# Side-chain replacements in a minibinder against FliL

The binder covers a mostly helical patch of FliL, a flagellar protein from Alphaproteobacteria, along with a neighbouring strand and loop. The patch mixes nonpolar and charged side chains.

Target sequence: MFSYPAWSLQEDEKAAAVGKPKIEMKPFNLSLLNRGRVEGKLTLYLVLLIEEGGAHEKVRLRLPQIRSDFNSALTVLAKQRFSVSRPVDPDVVKAYLTPYVDYRVGAGVVSVFVKQALIEPA

Starting binder, 86 residues: DDDDDEDDEDQKKMKQFIYDEMDKNLDKMPEDYSLAEVVMEVYKSIKGRVSKEIFIEVLKELQEAFENSDETEVEKFKKFIKELEA

Here is the predicted structure of the unmutated complex.
Amino acid sequence: MFSYPAWSLQEDEKAAAVGKPKIEMKPFNLSLLNRGRVEGKLTLYLVLLIEEGGAHEKVRLRLPQIRSDFNSALTVLAKQRFSVSRPVDPDVVKAYLTPYVDYRVGAGVVSVFVKQALIEPA
Amino acid sequence: DDDDDEDDEDQKKMKQFIYDEMDKNLDKMPEDYSLAEVVMEVYKSIKGRVSKEIFIEVLKELQEAFENSDETEVEKFKKFIKELEA
Repeated sequence: MFSYPAWSLQEDEKAAAVGKPKIEMKPFNLSLLNRGRVEGKLTLYLVLLIEEGGAHEKVRLRLPQIRSDFNSALTVLAKQRFSVSRPVDPDVVKAYLTPYVDYRVGAGVVSVFVKQALIEPA
Repeated sequence: DDDDDEDDEDQKKMKQFIYDEMDKNLDKMPEDYSLAEVVMEVYKSIKGRVSKEIFIEVLKELQEAFENSDETEVEKFKKFIKELEA
């Protein structure tokens, strides 16, 4: 049973984020598959940092759409890049999800970070 | 993705319309309106053009999205859902 704390890779972003609103999203629960068999579970904790002043409520209204897009995107990414034997790379998650949130709220409005990624082998 | 059908696509389009209308109207509402109050003002303006049942689904999605972050809004969404379901 391994957890992968991602917060250390985001230390500089965390320091720059002091005072900005943020939204802690409900965790994402993803199956980790090998050839169609469930070999483990990933619990992924994401935070949206509001970069654009005045955008907090606008982002909040779109949370269900963002979550739906993130669920779809993370299902694909998990098949391609995640496994029970490899830590989750927070920079890969951020890069993969950023276009999806930008589509809903506009470029430069939020930054996505991984707060925590927990892998539980089956 | 493989399970799309025409009813699912129509439902997605109506939900998209509802979310777009909420976004358009957020800046037009008084600053002292809560988010849930903005959402219900939008319902009043569009209720003849959307399914009440699909709007209730949007309210439930918003309620669920806020459960970890804003209990006051959650309670307002619950109240409004109950009113529309009655």

All structures and outcomes here come from computation, and none was measured in an experiment. Each design is compared with the baseline, the best binder so far, which at first is the starting sequence. Replacements are always in the binder.

## M to K at position 22, L to Q at position 26

In the binder's first helix, M22 rests on target L61, and L26 on target E57, K58 and L61. Do these replacements weaken or strengthen predicted binding?

They weaken it greatly, and no reliable complex emerges. Polar side chains probably cover L61 poorly, though the two effects cannot be separated.

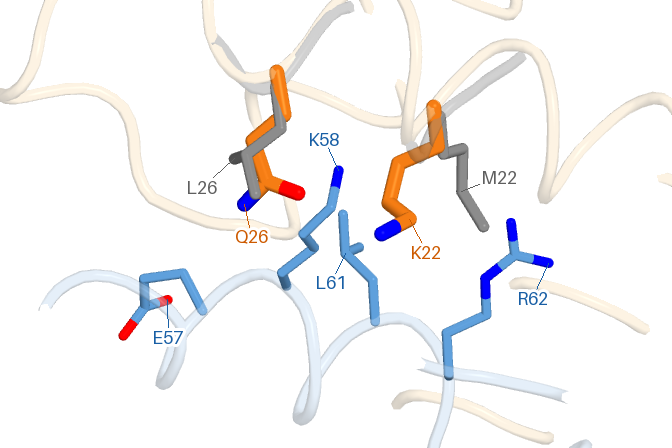
M to K at position 22 and L to Q at position 26, overlaid on the baseline pose, with old side chains gray, new ones orange, and target E57, K58, L61 and R62 blue. Throughout, dashed lines are the polar contacts of just the one model drawn; the text goes by what most predictions agree on, which may be fewer bonds.

## F to K at position 66, N to E at position 68

F66, in the third helix, lies against target R60 and L63, while loop residue N68 has no steady partner. Say we replace both: gain, loss, or no real change?

A large predicted loss. The binder shifts, separating its L26 from target L61 and its L35 from target R60. K66 sits near the positive R60, so repulsion plausibly adds to the lost packing.

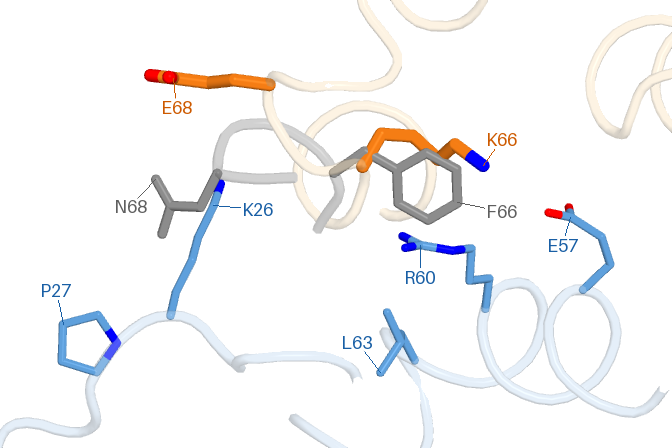
F to K at position 66 and N to E at position 68, with target K26, P27, E57, R60 and L63.

## Y to T at position 19, L to Q at position 26

Along the first helix, Y19 covers target P64 and Q65, and L26 covers target E57, K58 and L61. Is binding tighter, looser, or the same?

Much looser in the prediction, with no dependable placement. Both designs containing Q26 fare badly, which casts suspicion on it, but losing the tyrosine ring could also matter.

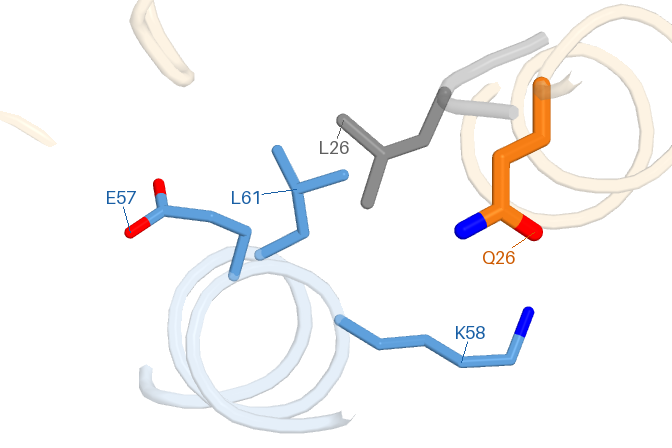
L to Q at position 26, overlaid on the baseline pose, with target E57, K58 and L61.

## D to Y at position 23, D to L at position 27

In the first helix, D23 forms salt bridges with target K58 and R62, while D27 grazes K58. Which direction does predicted affinity move?

Sharply downward. Y23 lies against both positive residues, and L27 remains marginal. The likely cost is the lost charge pairing, which a neutral ring cannot supply.

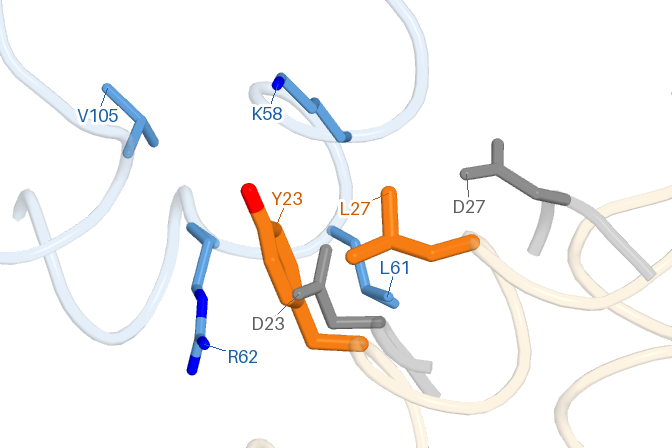
D to Y at position 23 and D to L at position 27, with target K58, L61, R62 and V105.

## D to S at position 20, L to R at position 35

First-helix D20 pairs with target R62, and second-helix L35 touches target E57, R60 and L61. Is this design's predicted binding stronger or weaker?

Far weaker, and the model finds no convincing complex. Removing an acid and adding a base both seem ill suited to this arginine-rich surface.

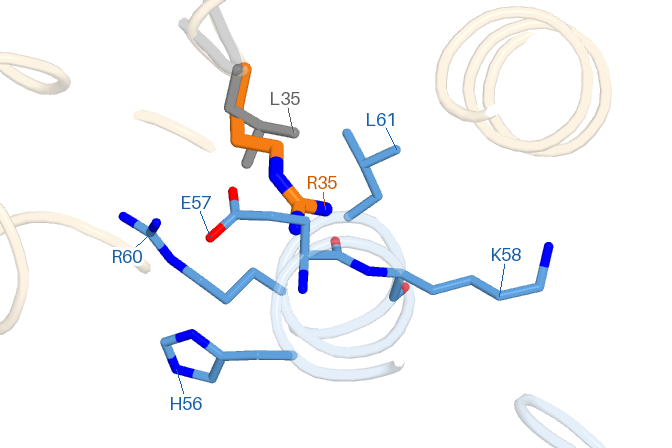
L to R at position 35, overlaid on the baseline pose, near target E57, R60 and L61.

## Y to R at position 19, L to E at position 62

Y19 contacts target P64 and Q65, while third-helix L62 contacts target L61 and P64. Does making them charged weaken or strengthen binding?

It weakens predicted binding severely, leaving the binder's placement uncertain. Burying charges against leucine and proline would cost them their contact with water, a plausible explanation.

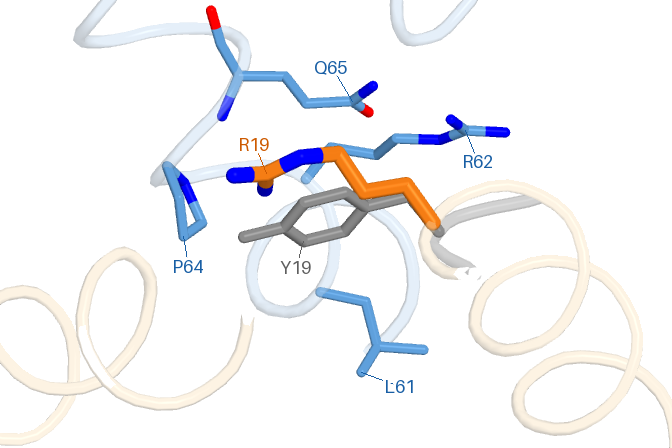
Y to R at position 19, overlaid on the baseline pose, with target L61, R62, P64 and Q65.

## L to V at position 26, D to Q at position 70

L26 spans target E57, K58 and L61, and loop residue D70 pairs with target R60. Do these replacements bring a gain, a loss, or no real change?

A large computed loss. V26 no longer reaches E57 and Q70 has no steady partner, although binder N68 now touches target K26. Either reduced packing or the missing salt bridge could be responsible.

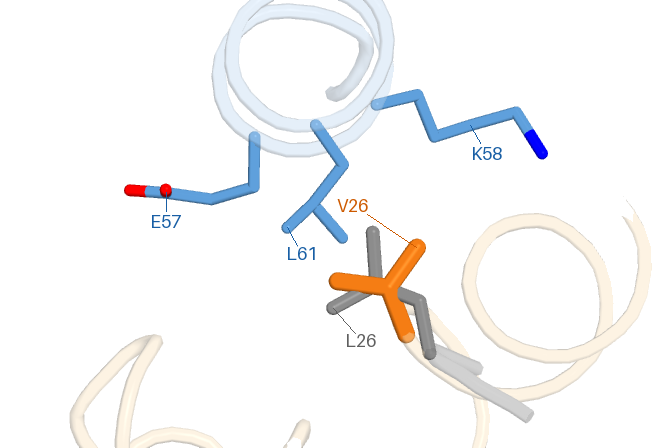
L to V at position 26, with target E57, K58 and L61.

## D to H at position 23, L to F at position 35

D23 bridges target K58 and R62, and L35 nestles against target E57, R60 and L61. What is the verdict: tighter, looser, or the same?

Far looser, as modelled, with no trustworthy pose. Histidine lacks aspartate's negative charge, and phenylalanine may crowd its site.

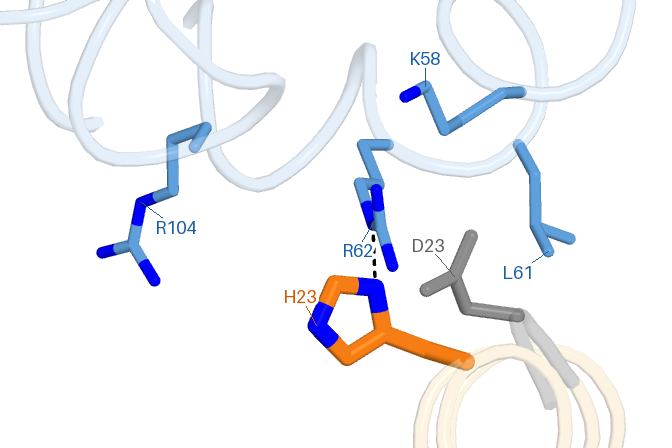
D to H at position 23, with target K58, L61, R62 and R104.

## E to D at position 61, F to L at position 66

In the third helix, E61 touches target P64, and F66 touches target R60 and L63. Where does predicted affinity move?

It stays about level, and the baseline stands. D61 keeps P64, and L66 keeps only R60. Binder N68 gains target K26, while Q16 loses its hydrogen bond to target R104 and D23 its packing on target R62. Preserving each side chain's character apparently suffices here.

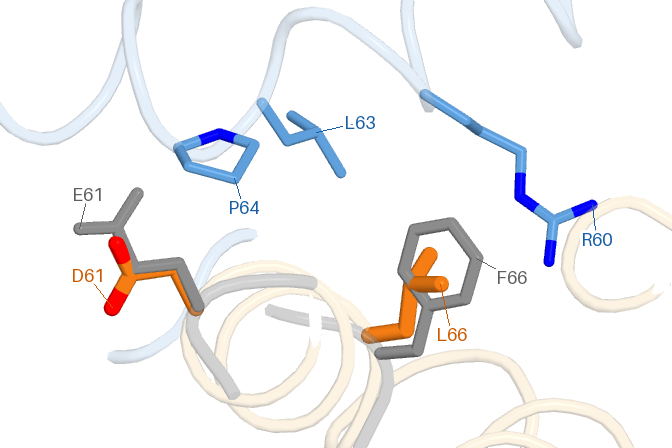
E to D at position 61 and F to L at position 66, with target R60, L63 and P64.

## D to E at position 20, E to K at position 67

D20 pairs with target R62, and loop residue E67 brushes target K26. Which word fits the new design's predicted binding, stronger or weaker?

Much weaker. E20 hardly reaches R62, K67 has no steady contact, and binder D23 loses its target K58 bridge and R62 packing. The longer acid may fit poorly, and K26 may repel the lysine.

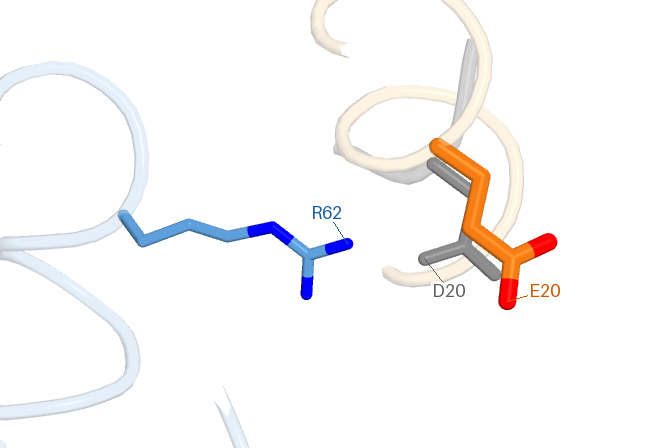
D to E at position 20, with target R62.

## E to Y at position 6, S to V at position 69

E6 and S69 lie in loops, and neither contacts the target consistently. Do these replacements weaken or strengthen binding?

They strengthen predicted binding, and both enter the baseline. Y6 still has no steady partner, while V69 lightly touches target I23, E24, K26 and L63. Extra nonpolar cover may help, but such faint contacts explain little with certainty.

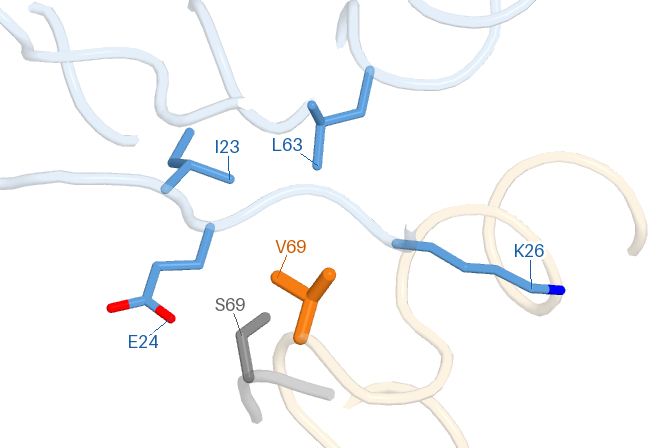
S to V at position 69, with target I23, E24, K26 and L63.

## Q to E at position 16, E to D at position 64

First-helix Q16 hydrogen-bonds to target Q65 and R104, and third-helix E64 skims target K26. Say we make both replacements: gain, loss, or no real change?

A predicted gain, and both join the baseline. E16 keeps Q65 and forms a salt bridge with R104, D64 bridges target K26 and R67, and binder V69 settles onto target M25. Better charge pairing probably helps, though neither replacement is tested alone.

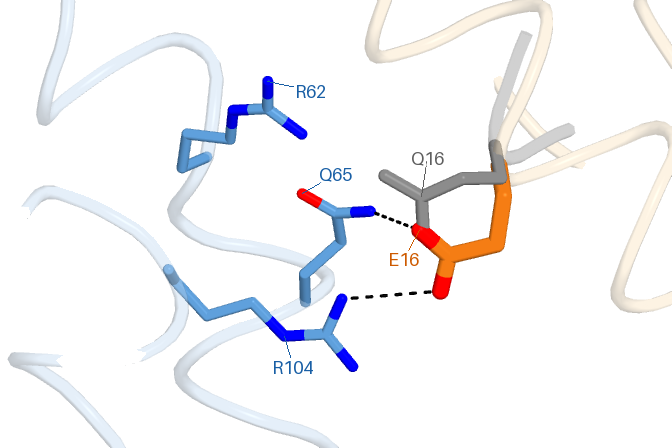
Q to E at position 16, with target R62, Q65 and R104.

## Q to R at position 11, L to V at position 35

First-helix Q11 has no regular contact, and L35 now rests on target R60 and L61. Is predicted binding tighter, looser, or the same?

About the same, so neither replacement is kept. R11 finds no partner, and V35 keeps both contacts, suggesting that a smaller nonpolar group suffices. Binder D70 and E73 add contacts with R60, while D23 loses a backbone hydrogen bond with target K58.

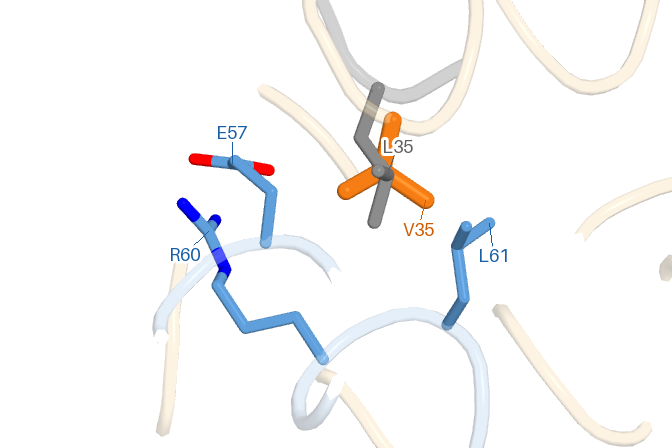
L to V at position 35, with target E57, R60 and L61.

## L to I at position 26, E to K at position 61

L26 sits against target E57, K58 and L61, and binder E61 against target P64. Which way does predicted affinity go?

Downward. Both positions keep their partners and binder E16 gains a bridge to target R62, but D23 loses packing there, and V69 trades target I23 and M25 for K26. Altered branching or reversed charge may disturb the wider fit.

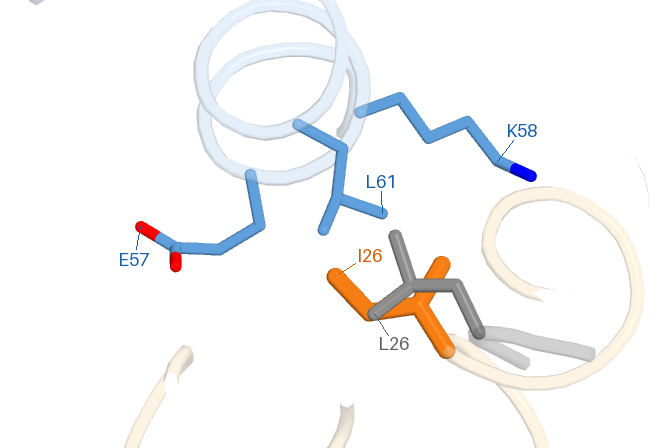
L to I at position 26, with target E57, K58 and L61.

## M to L at position 22, E to D at position 67

M22 touches target L61, and E67 now forms a salt bridge with target K26. Is binding stronger or weaker with these replacements?

Far weaker in the model. L22 keeps L61, which binder D23 and L62 also reach. D67 touches target E24 and K26 without a bridge, E16 loses target Q65 and R104, and D23 loses its backbone bond with target K58. The lost polar contacts probably outweigh the added packing.

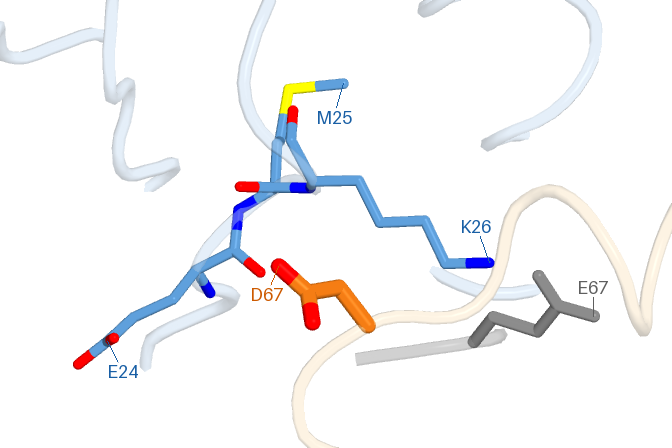
E to D at position 67, with the old binder overlaid on the new pose, beside target E24, M25 and K26.

## D to E at position 23, L to E at position 35

D23 bridges target K58 and R62, and L35 leans on target R60 and L61. Do two glutamates weaken or strengthen predicted binding?

Neither; it holds roughly steady, and the baseline stays. E23 touches both partners but bridges only R62. E35 keeps the packing and pairs with R60, perhaps offsetting its closeness to the negative target E57. Binder N68, V69 and D70 also gain packing.

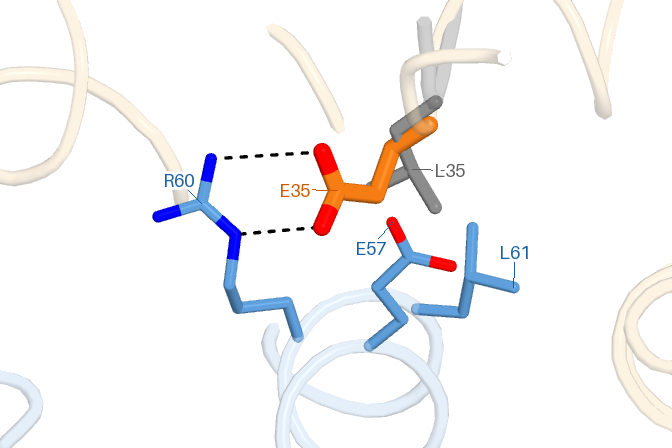
L to E at position 35, with target E57, R60 and L61.

## D to K at position 27, A to N at position 86

D27 just brushes target K58, and terminal A86 has no stable contact. Should we expect a gain, a loss, or no real change?

No real change is predicted, and neither replacement is kept. Neither new residue engages the target steadily. Binder D23 loses its bonds to K58 and its packing on target R62, possibly balanced by a new bridge from binder E73 to target R60.

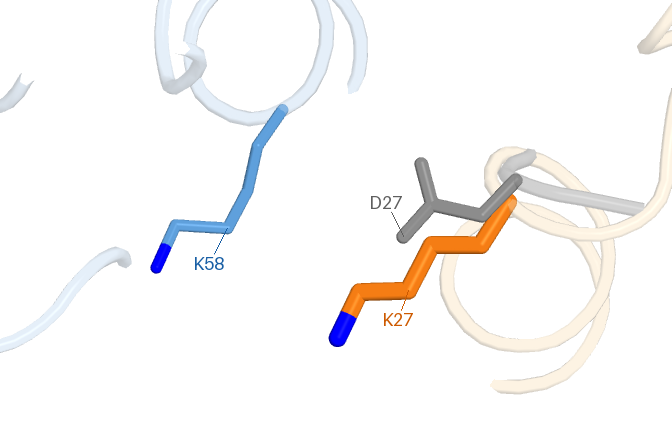
D to K at position 27, with target K58.

## What FliL wants from a binder

The best design carries E to Y at position 6, Q to E at position 16, E to D at position 64 and S to V at position 69. It is predicted to bind far better than the start, with a confidently modelled interface.

Final sequence: DDDDDYDDEDQKKMKEFIYDEMDKNLDKMPEDYSLAEVVMEVYKSIKGRVSKEIFIEVLKELQDAFENVDETEVEKFKKFIKELEA

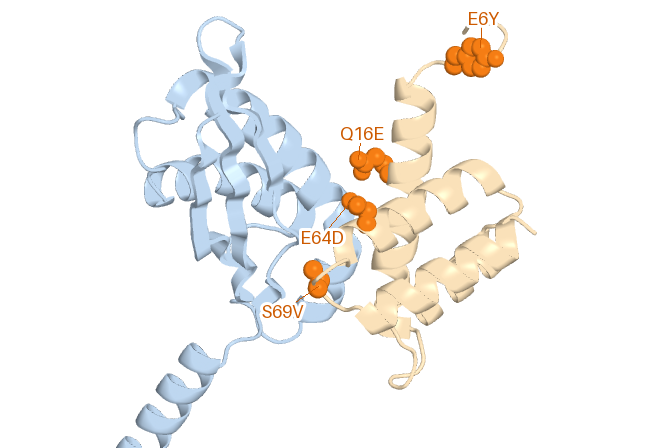
The final complex, with the target pale blue, the binder pale orange and the replaced side chains as orange spheres.

The predictions favor nonpolar cover over target L61, L63 and P64, supplied by binder Y19, M22, L26, L35, L62, A65 and F66, with V69 extending it to target I23 and M25. Leucine looks safest at position 26, whereas position 66 tolerates leucine and position 35 valine or glutamate.

Around that centre, they favor acids facing the target's positive residues: binder E16 with R104, D20 with R62, D23 with K58 and R62, D64 with K26 and R67, E67 with K26, and D70 with R60. Length appears to matter too, with aspartate preferred at positions 20 and 64 and glutamate at 67.

The predictions argue against removing these acids, putting charged or small polar groups at positions 19, 22, 26, 62 or 66, and placing arginine or phenylalanine at 35. Because the replacements come in pairs, each single-position preference remains an inference.